# Side-chain swaps in a minibinder against an Acer MATH domain-containing protein

The starting design is a 76-residue minibinder that meets its target, a MATH domain-containing protein from Acer, through its loops and its third and fourth strands. All structures and binding effects described here are computed, and none is measured in a laboratory.

Target sequence, which may be one domain of the protein: MFSFTYVGCCRKIQLYPKGRRHGNGSHLSLYLVTVDSTTLSPASKIYAEFTLRILDQVQARHIAGKGNYWYSASNPETGWARFATTSYFNQHGNGLLVKDVCLVEAEVTIHGIASAL

Starting binder: MTTTYTVRYIEAPTGDPDGEPSLEALDPDGRLAAVVYLDFARGRVDVEIEDVPLRDAPALLRAMAAGLEEVRRARQ

Folding the sequences together gives this model.
Amino acid sequence: MFSFTYVGCCRKIQLYPKGRRHGNGSHLSLYLVTVDSTTLSPASKIYAEFTLRILDQVQARHIAGKGNYWYSASNPETGWARFATTSYFNQHGNGLLVKDVCLVEAEVTIHGIASAL
Amino acid sequence: MTTTYTVRYIEAPTGDPDGEPSLEALDPDGRLAAVVYLDFARGRVDVEIEDVPLRDAPALLRAMAAGLEEVRRARQ
């Protein structure tokens, strides 16, 4: 399942329910990936603050990770290989996965843009 | 030739009682070069190193070791 929140750039949320890299087999991995089609200059860098959430659909006890990153063509991805433990995510009744639906959310705030001339 | 790595502490995602903090080493372009996951309850670490040039590996490992010493010192 994927959902997008856009702030000046196209972005994707990538979810790996069985994990990726150091999260493989033990964690759900969650990433924010910038789509290159909106990049105007290869020398440009965008500094952004981001929050990724898995929504608790029952009690609003969301899982949330917050960070900052410089977006660029050479650095298009940020996130967590170990965002949530598989045991906690799949725990019956905690609201993160309800009838095979998981809701994810990204919030992005752009703080600055740097360009080389 | 010396590549300088920046090591930063990353808080665990909130909401999962088993969430783990980590240390990240970033290269000068801001690209992730290594992550150390910190399991304070078990007193263990789990390390992931990205595909970095062999010539840069000693500098990366020294930066990660320095970050881990700061964590160890703070927890005595």

The binder loop from P13 to P17 lies along the target's A64, G65, W80, F83, T85 and Y88. Binder Y37 rests against target H22 and R82, while acidic binder residues form salt bridges with target R21 and R82. In another loop, binder G30 and R31 hydrogen-bond to target N75 and S74, respectively.

Each trial makes one swap in the reference, meaning the best design so far, and is judged against it.

## Trial 1: E50K

Problem: What happens when E50K reverses a charge in a binder loop?

Solution: Predicted affinity is higher, and this design becomes the reference. The glutamate's salt bridge with target R21 gives way to a lysine near that same positive charge, which would normally be unfavorable. The local contacts do not explain the gain, though a new hydrogen bond from binder R8 to target N68 may contribute.

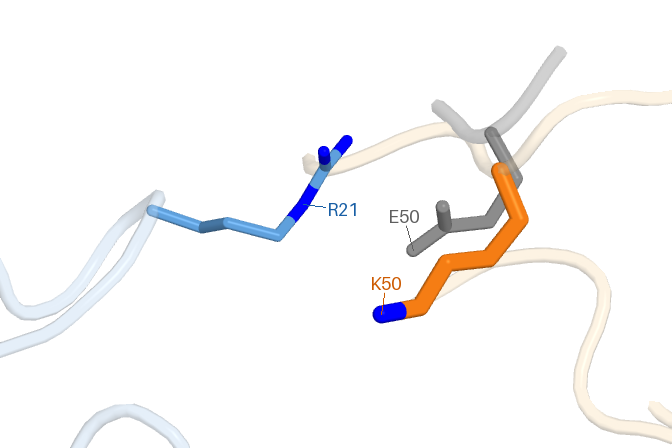
E50K beside target R21, with the old side chain in gray, the new one in orange and the target in blue. In every panel, a dashed line is a polar contact in that particular model; the discussion ignores those that don't recur across predictions.

## Trial 2: D16Y

Problem: How does the binder fare when D16Y trades a loop aspartate for an aromatic ring?

Solution: The swap is expected to hurt. Aspartate hydrogen-bonds to the backbone and side chain of target T85. Tyrosine lies against target I63, A84 and Y88 but keeps only the backbone bond, and binder G15 and P17 lose hold of Y88. The added nonpolar contact apparently cannot repay these losses.

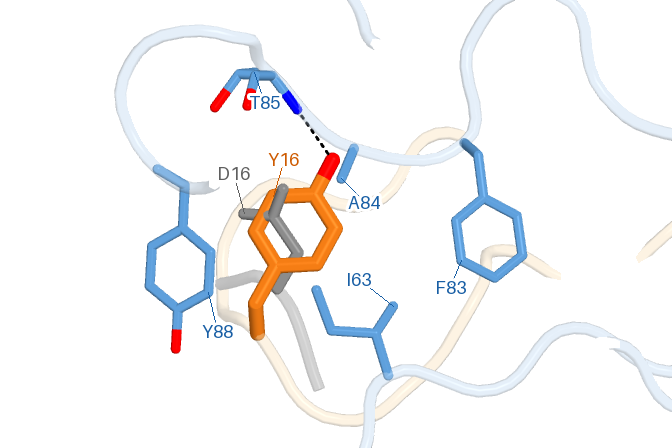
D16Y with target I63, F83, A84, T85 and Y88.

## Trial 3: D39W

Problem: What does D39W, a tryptophan on the binder's third strand, do?

Solution: It raises predicted affinity and joins the reference. Aspartate has no stable partner on the target, whereas the broad indole ring reaches target H27 and R82, a likely source of the gain. Nearby, binder E20 and D46 lose their salt bridges to R82, while backbone hydrogen bonds form from binder E20 and P21 to R82 and from binder E11 to target W80.

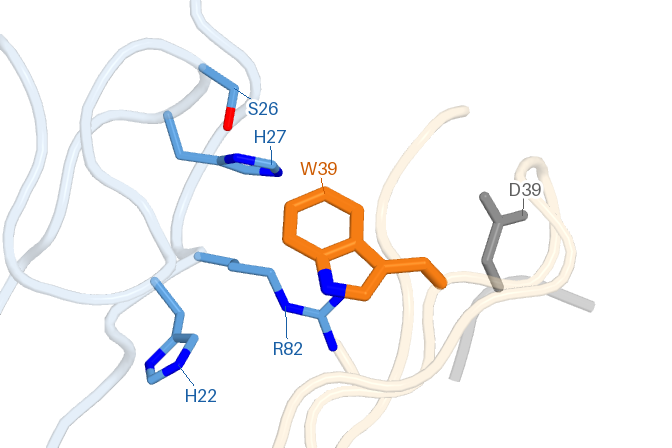
D39W with target H22, S26, H27 and R82.

## Trial 4: D46Y

Problem: Does an aromatic ring suit the binder's fourth strand in D46Y?

Solution: Predicted affinity is lower. Both side chains touch target H22, so the contacts leave the drop unexplained. Removing a negative charge near a basic part of the target is one possible cost.

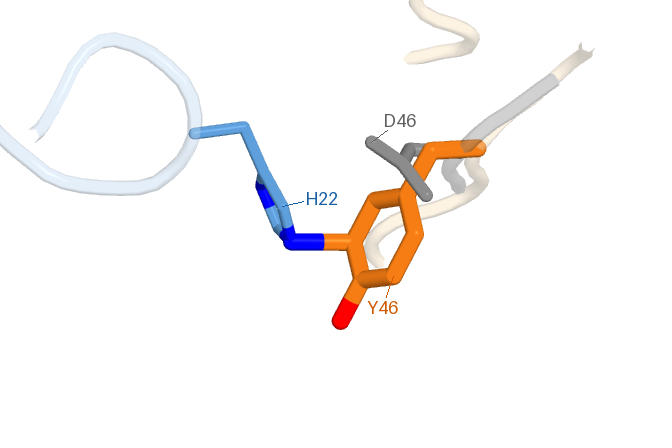
D46Y beside target H22.

## Trial 5: P13L

Problem: What follows when P13L replaces a binder loop proline with leucine?

Solution: Predicted affinity is far lower. Proline nestles against target G65, W80 and F83, and with leucine the binder cannot be placed reliably. The compact ring probably both fits this aromatic patch and holds the loop in shape.

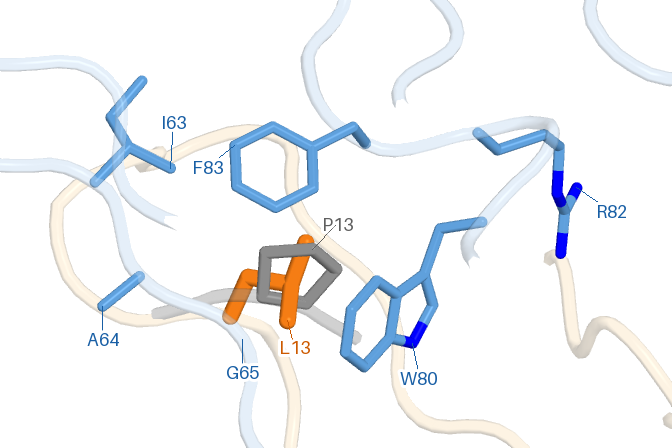
P13L with target residues including G65, W80 and F83.

## Trial 6: W39Y

Problem: How does the smaller ring of W39Y compare on the binder's third strand?

Solution: Predicted affinity is about the same, so the reference keeps tryptophan. Tyrosine still leans on target R82 but no longer on H27, and binder D46 gains a hydrogen bond to target H22. An aromatic face against the arginine may be the useful feature the two rings share.

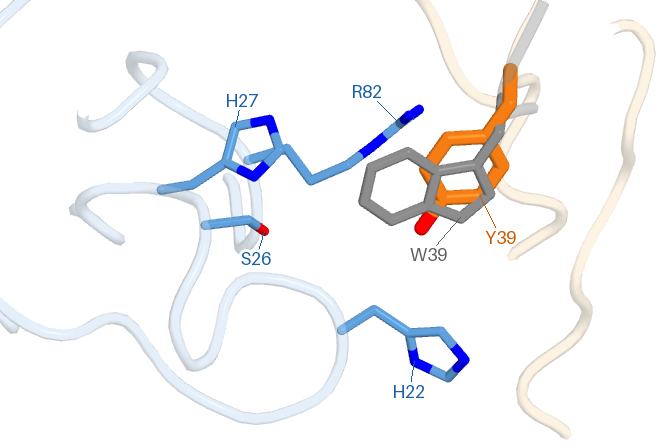
W39Y with target H22, S26, H27 and R82.

## Trial 7: R31F

Problem: What comes of R31F, which makes a charged binder loop residue nonpolar?

Solution: This swap is expected to help, and it is carried forward. Arginine hydrogen-bonds to target S74, while phenylalanine settles among target K45, W70, S72 and N75. Covering that surface seems to outweigh losing both the arginine's bond and the one from the backbone of binder G30 to N75.

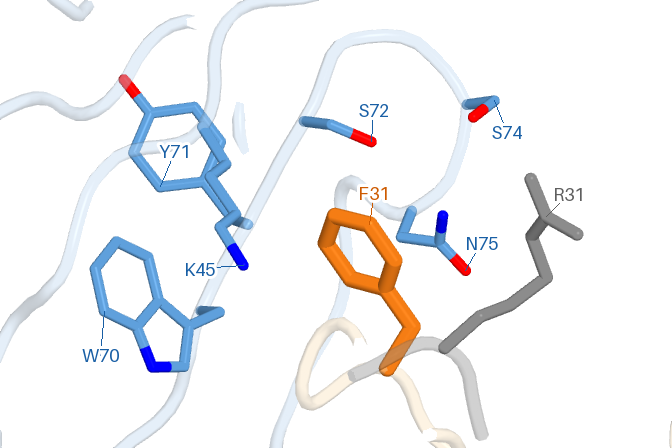
R31F with target K45, W70, Y71, S72, S74 and N75.

## Trial 8: V47I

Problem: Does the extra carbon of V47I matter on the binder's fourth strand?

Solution: Predicted affinity is essentially unchanged, and valine stays. Either residue only grazes target H22, and both are branched side chains well suited to strands.

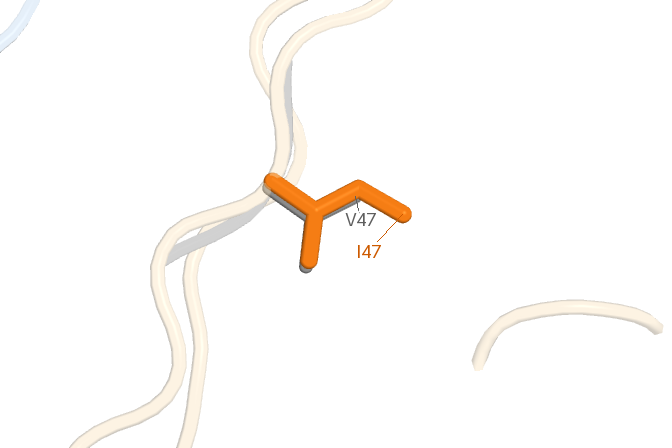
V47I, with no target residue near enough to draw.

## Trial 9: Y37K

Problem: What is the effect of Y37K, a lysine on the binder's third strand?

Solution: It is expected to hurt greatly. Tyrosine lies against target H22, A81 and R82, and the lysine variant has no dependable modelled position. Lysine lacks the flat ring and may also be repelled by the target's nearby arginines.

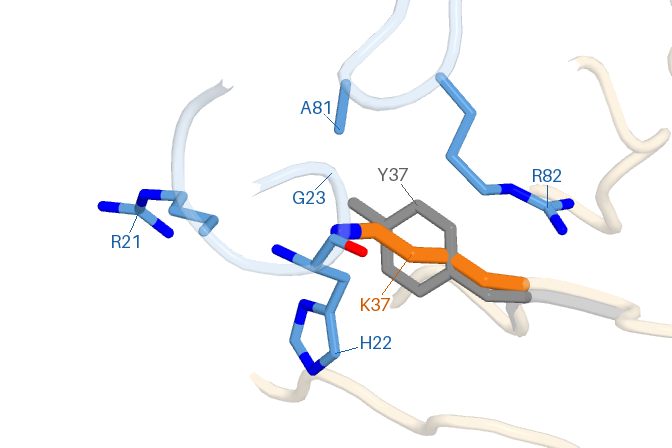
Y37K laid onto the reference's pose, with target R21, H22, G23, A81 and R82.

## Trial 10: L38G

Problem: What happens when L38G removes a side chain from the same strand?

Solution: Predicted affinity falls sharply. The leucine's backbone hydrogen-bonds to target R82, which glycine hardly reaches, and binder F31 also loses contact with target S72. Glycine has the same backbone groups, so the leucine side chain probably serves to steady the strand that presents them.

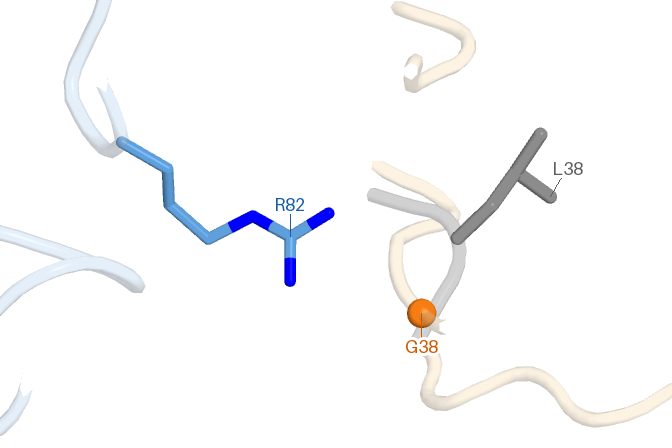
L38G beside target R82.

## Trial 11: P17V

Problem: Can valine stand in for a binder loop proline in P17V?

Solution: Predicted affinity is much lower. Proline rests on target Y88, but with valine the binder's placement becomes uncertain. Since both residues are nonpolar and similar in size, the ring's shape or its restraint of the backbone is likely what matters.

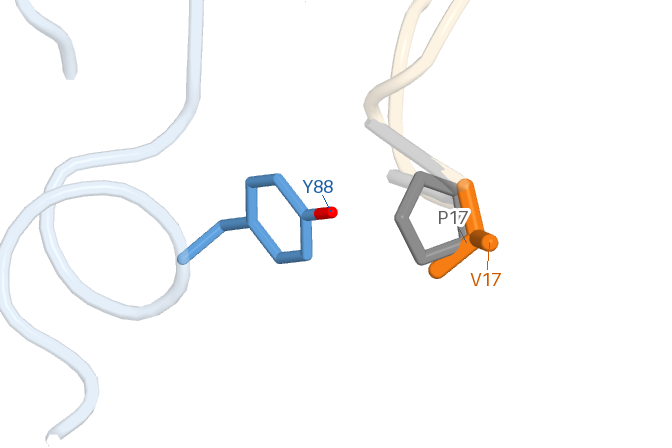
P17V beside target Y88.

## Trial 12: Y37R

Problem: How does arginine fare on the binder's third strand in Y37R?

Solution: A large loss of affinity is predicted. The tyrosine's fit against target H22, A81 and R82 is replaced by no trustworthy arrangement. As with lysine, the cause could be the missing ring, the added positive charge or both.

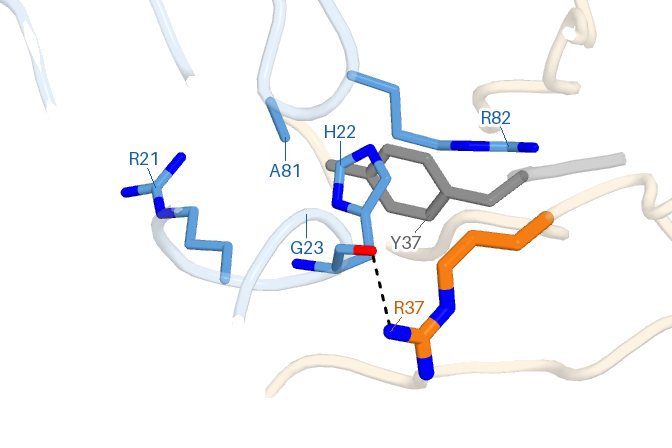
Y37R with target R21, H22, G23, A81 and R82.

## Trial 13: E20L

Problem: What does E20L, from acidic to nonpolar in a binder loop, change?

Solution: The swap is expected to hurt badly. In the reference, E20 hydrogen-bonds to target R82 through its backbone, and the variant finds no convincing position. Leucine could offer that same bond, so glutamate may matter for loop shape or for general attraction to the arginine.

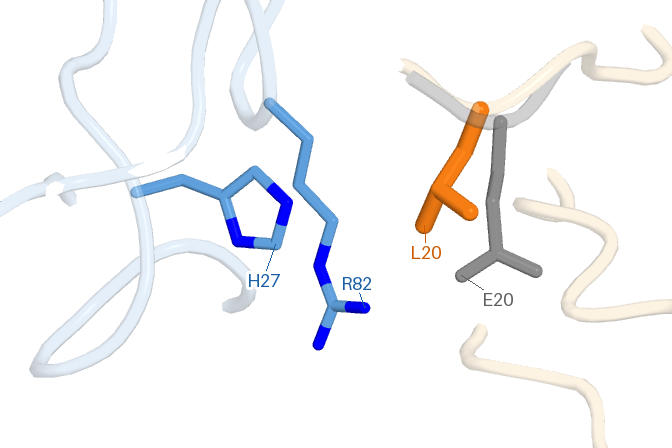
E20L with target H27 and R82.

## Trial 14: D16N

Problem: What if D16N keeps this binder loop residue's size but removes its charge?

Solution: Predicted affinity is lower. Asparagine gives up the hydrogen bonds to target T85, instead bonding to the backbone of target F83 and touching I63 and A84. Both asparagine and tyrosine lose the bond to the T85 side chain, suggesting that aspartate is favored for making it.

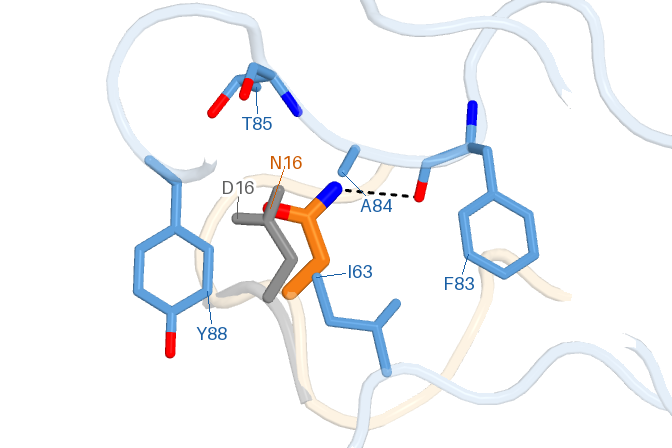
D16N with target I63, F83, A84, T85 and Y88.

## Trial 15: E11Q

Problem: How does the binder respond when E11Q turns a loop acid into an amide?

Solution: Predicted affinity holds about level, and the reference retains glutamate. Both residues hydrogen-bond to target W80 through the backbone, so the charge appears dispensable.

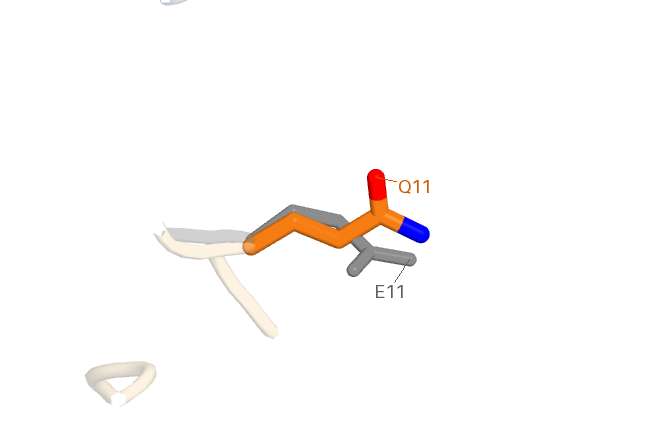
E11Q, with no target residue near enough to draw.

## Trial 16: F31W

Problem: What does the larger ring of F31W do in its binder loop?

Solution: It lowers predicted affinity. Phenylalanine touches target K45, W70, S72 and N75, whereas tryptophan keeps only N75. The indole may be too bulky to sit in the same place.

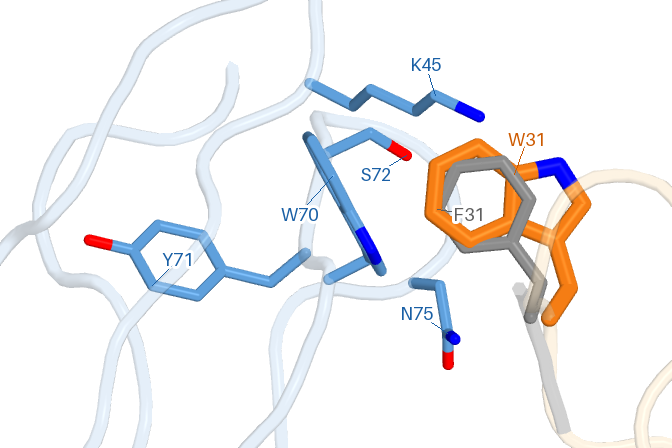
F31W with target K45, W70, Y71, S72 and N75.

## Trial 17: D46E

Problem: Does lengthening an acid on the binder's fourth strand, D46E, make a difference?

Solution: Little change is expected, so aspartate stays. Glutamate keeps the contact with target H22 and adds a hydrogen bond to it, without evident benefit. Set beside D46Y, this suggests that an acid of either length suits the position.

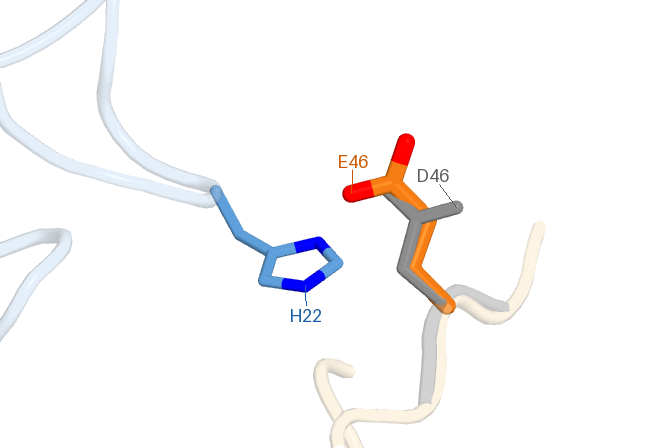
D46E beside target H22.

## Trial 18: E11I

Problem: What follows when E11I puts a branched, nonpolar residue in a binder loop?

Solution: Predicted affinity is far lower. Glutamate's backbone bonds to target W80, while the isoleucine variant cannot be positioned with confidence. Because glutamine is tolerated, lost charge is an unlikely cause. Isoleucine's nonpolar character or its branching next to the backbone may disturb the loop.

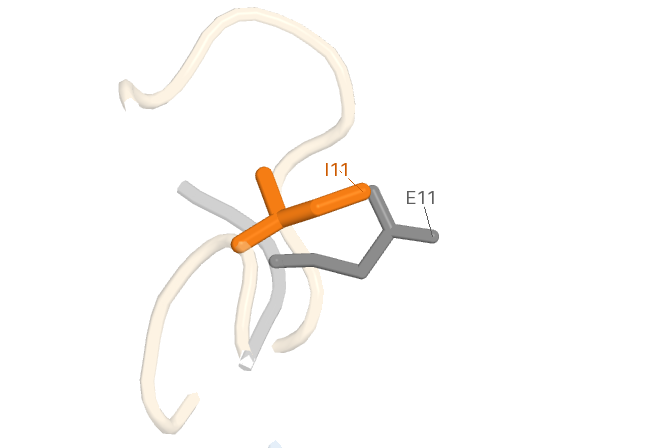
E11I laid onto the reference's pose, with no target residue near enough to draw.

## The resulting design: E50K, D39W and R31F

The best design overall carries these three swaps. Its predicted affinity is far higher than the starting design's, and its interface is modelled with confidence.

Final binder: MTTTYTVRYIEAPTGDPDGEPSLEALDPDGFLAAVVYLWFARGRVDVEIKDVPLRDAPALLRAMAAGLEEVRRARQ

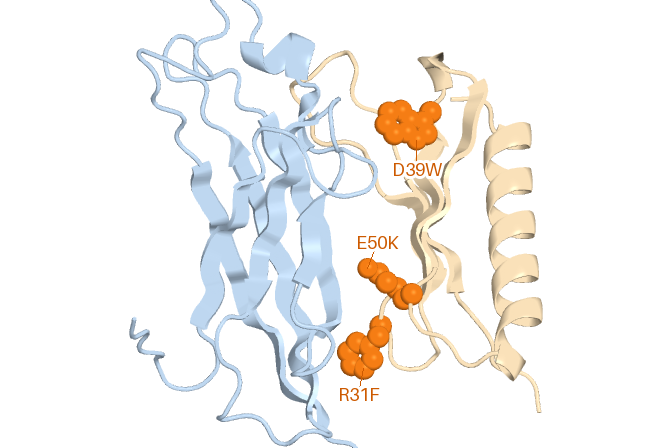
The whole final complex, with the target in pale blue, the binder in pale orange and the side chains changed from the start as orange spheres.

## What this target wants from a binder

The predictions favor aromatic rings matched to their sites. Binder Y37 covers target H22, A81 and R82, and either tryptophan or tyrosine at binder position 39 lies against R82. At binder position 31, phenylalanine suits the patch around target W70 better than arginine or tryptophan does.

They also favor keeping the binder's loop and strand geometry: P13 against target W80 and F83, P17 against target Y88, D16 bonded to target T85, and E20 and L38 offering their backbones to target R82. On the binder, position 11 accepts glutamate or glutamine, position 46 either acid, and position 47 valine or isoleucine. Lysine is preferred to glutamate at position 50, for unclear reasons.

The binder swaps to avoid, as modelled, are positive residues at 37, glycine at 38, tyrosine at 46, replacements for P13, P17 or D16, and branched nonpolar residues at 11 or 20. Even where a residue meets the target only through its backbone, its side chain can matter greatly to predicted affinity.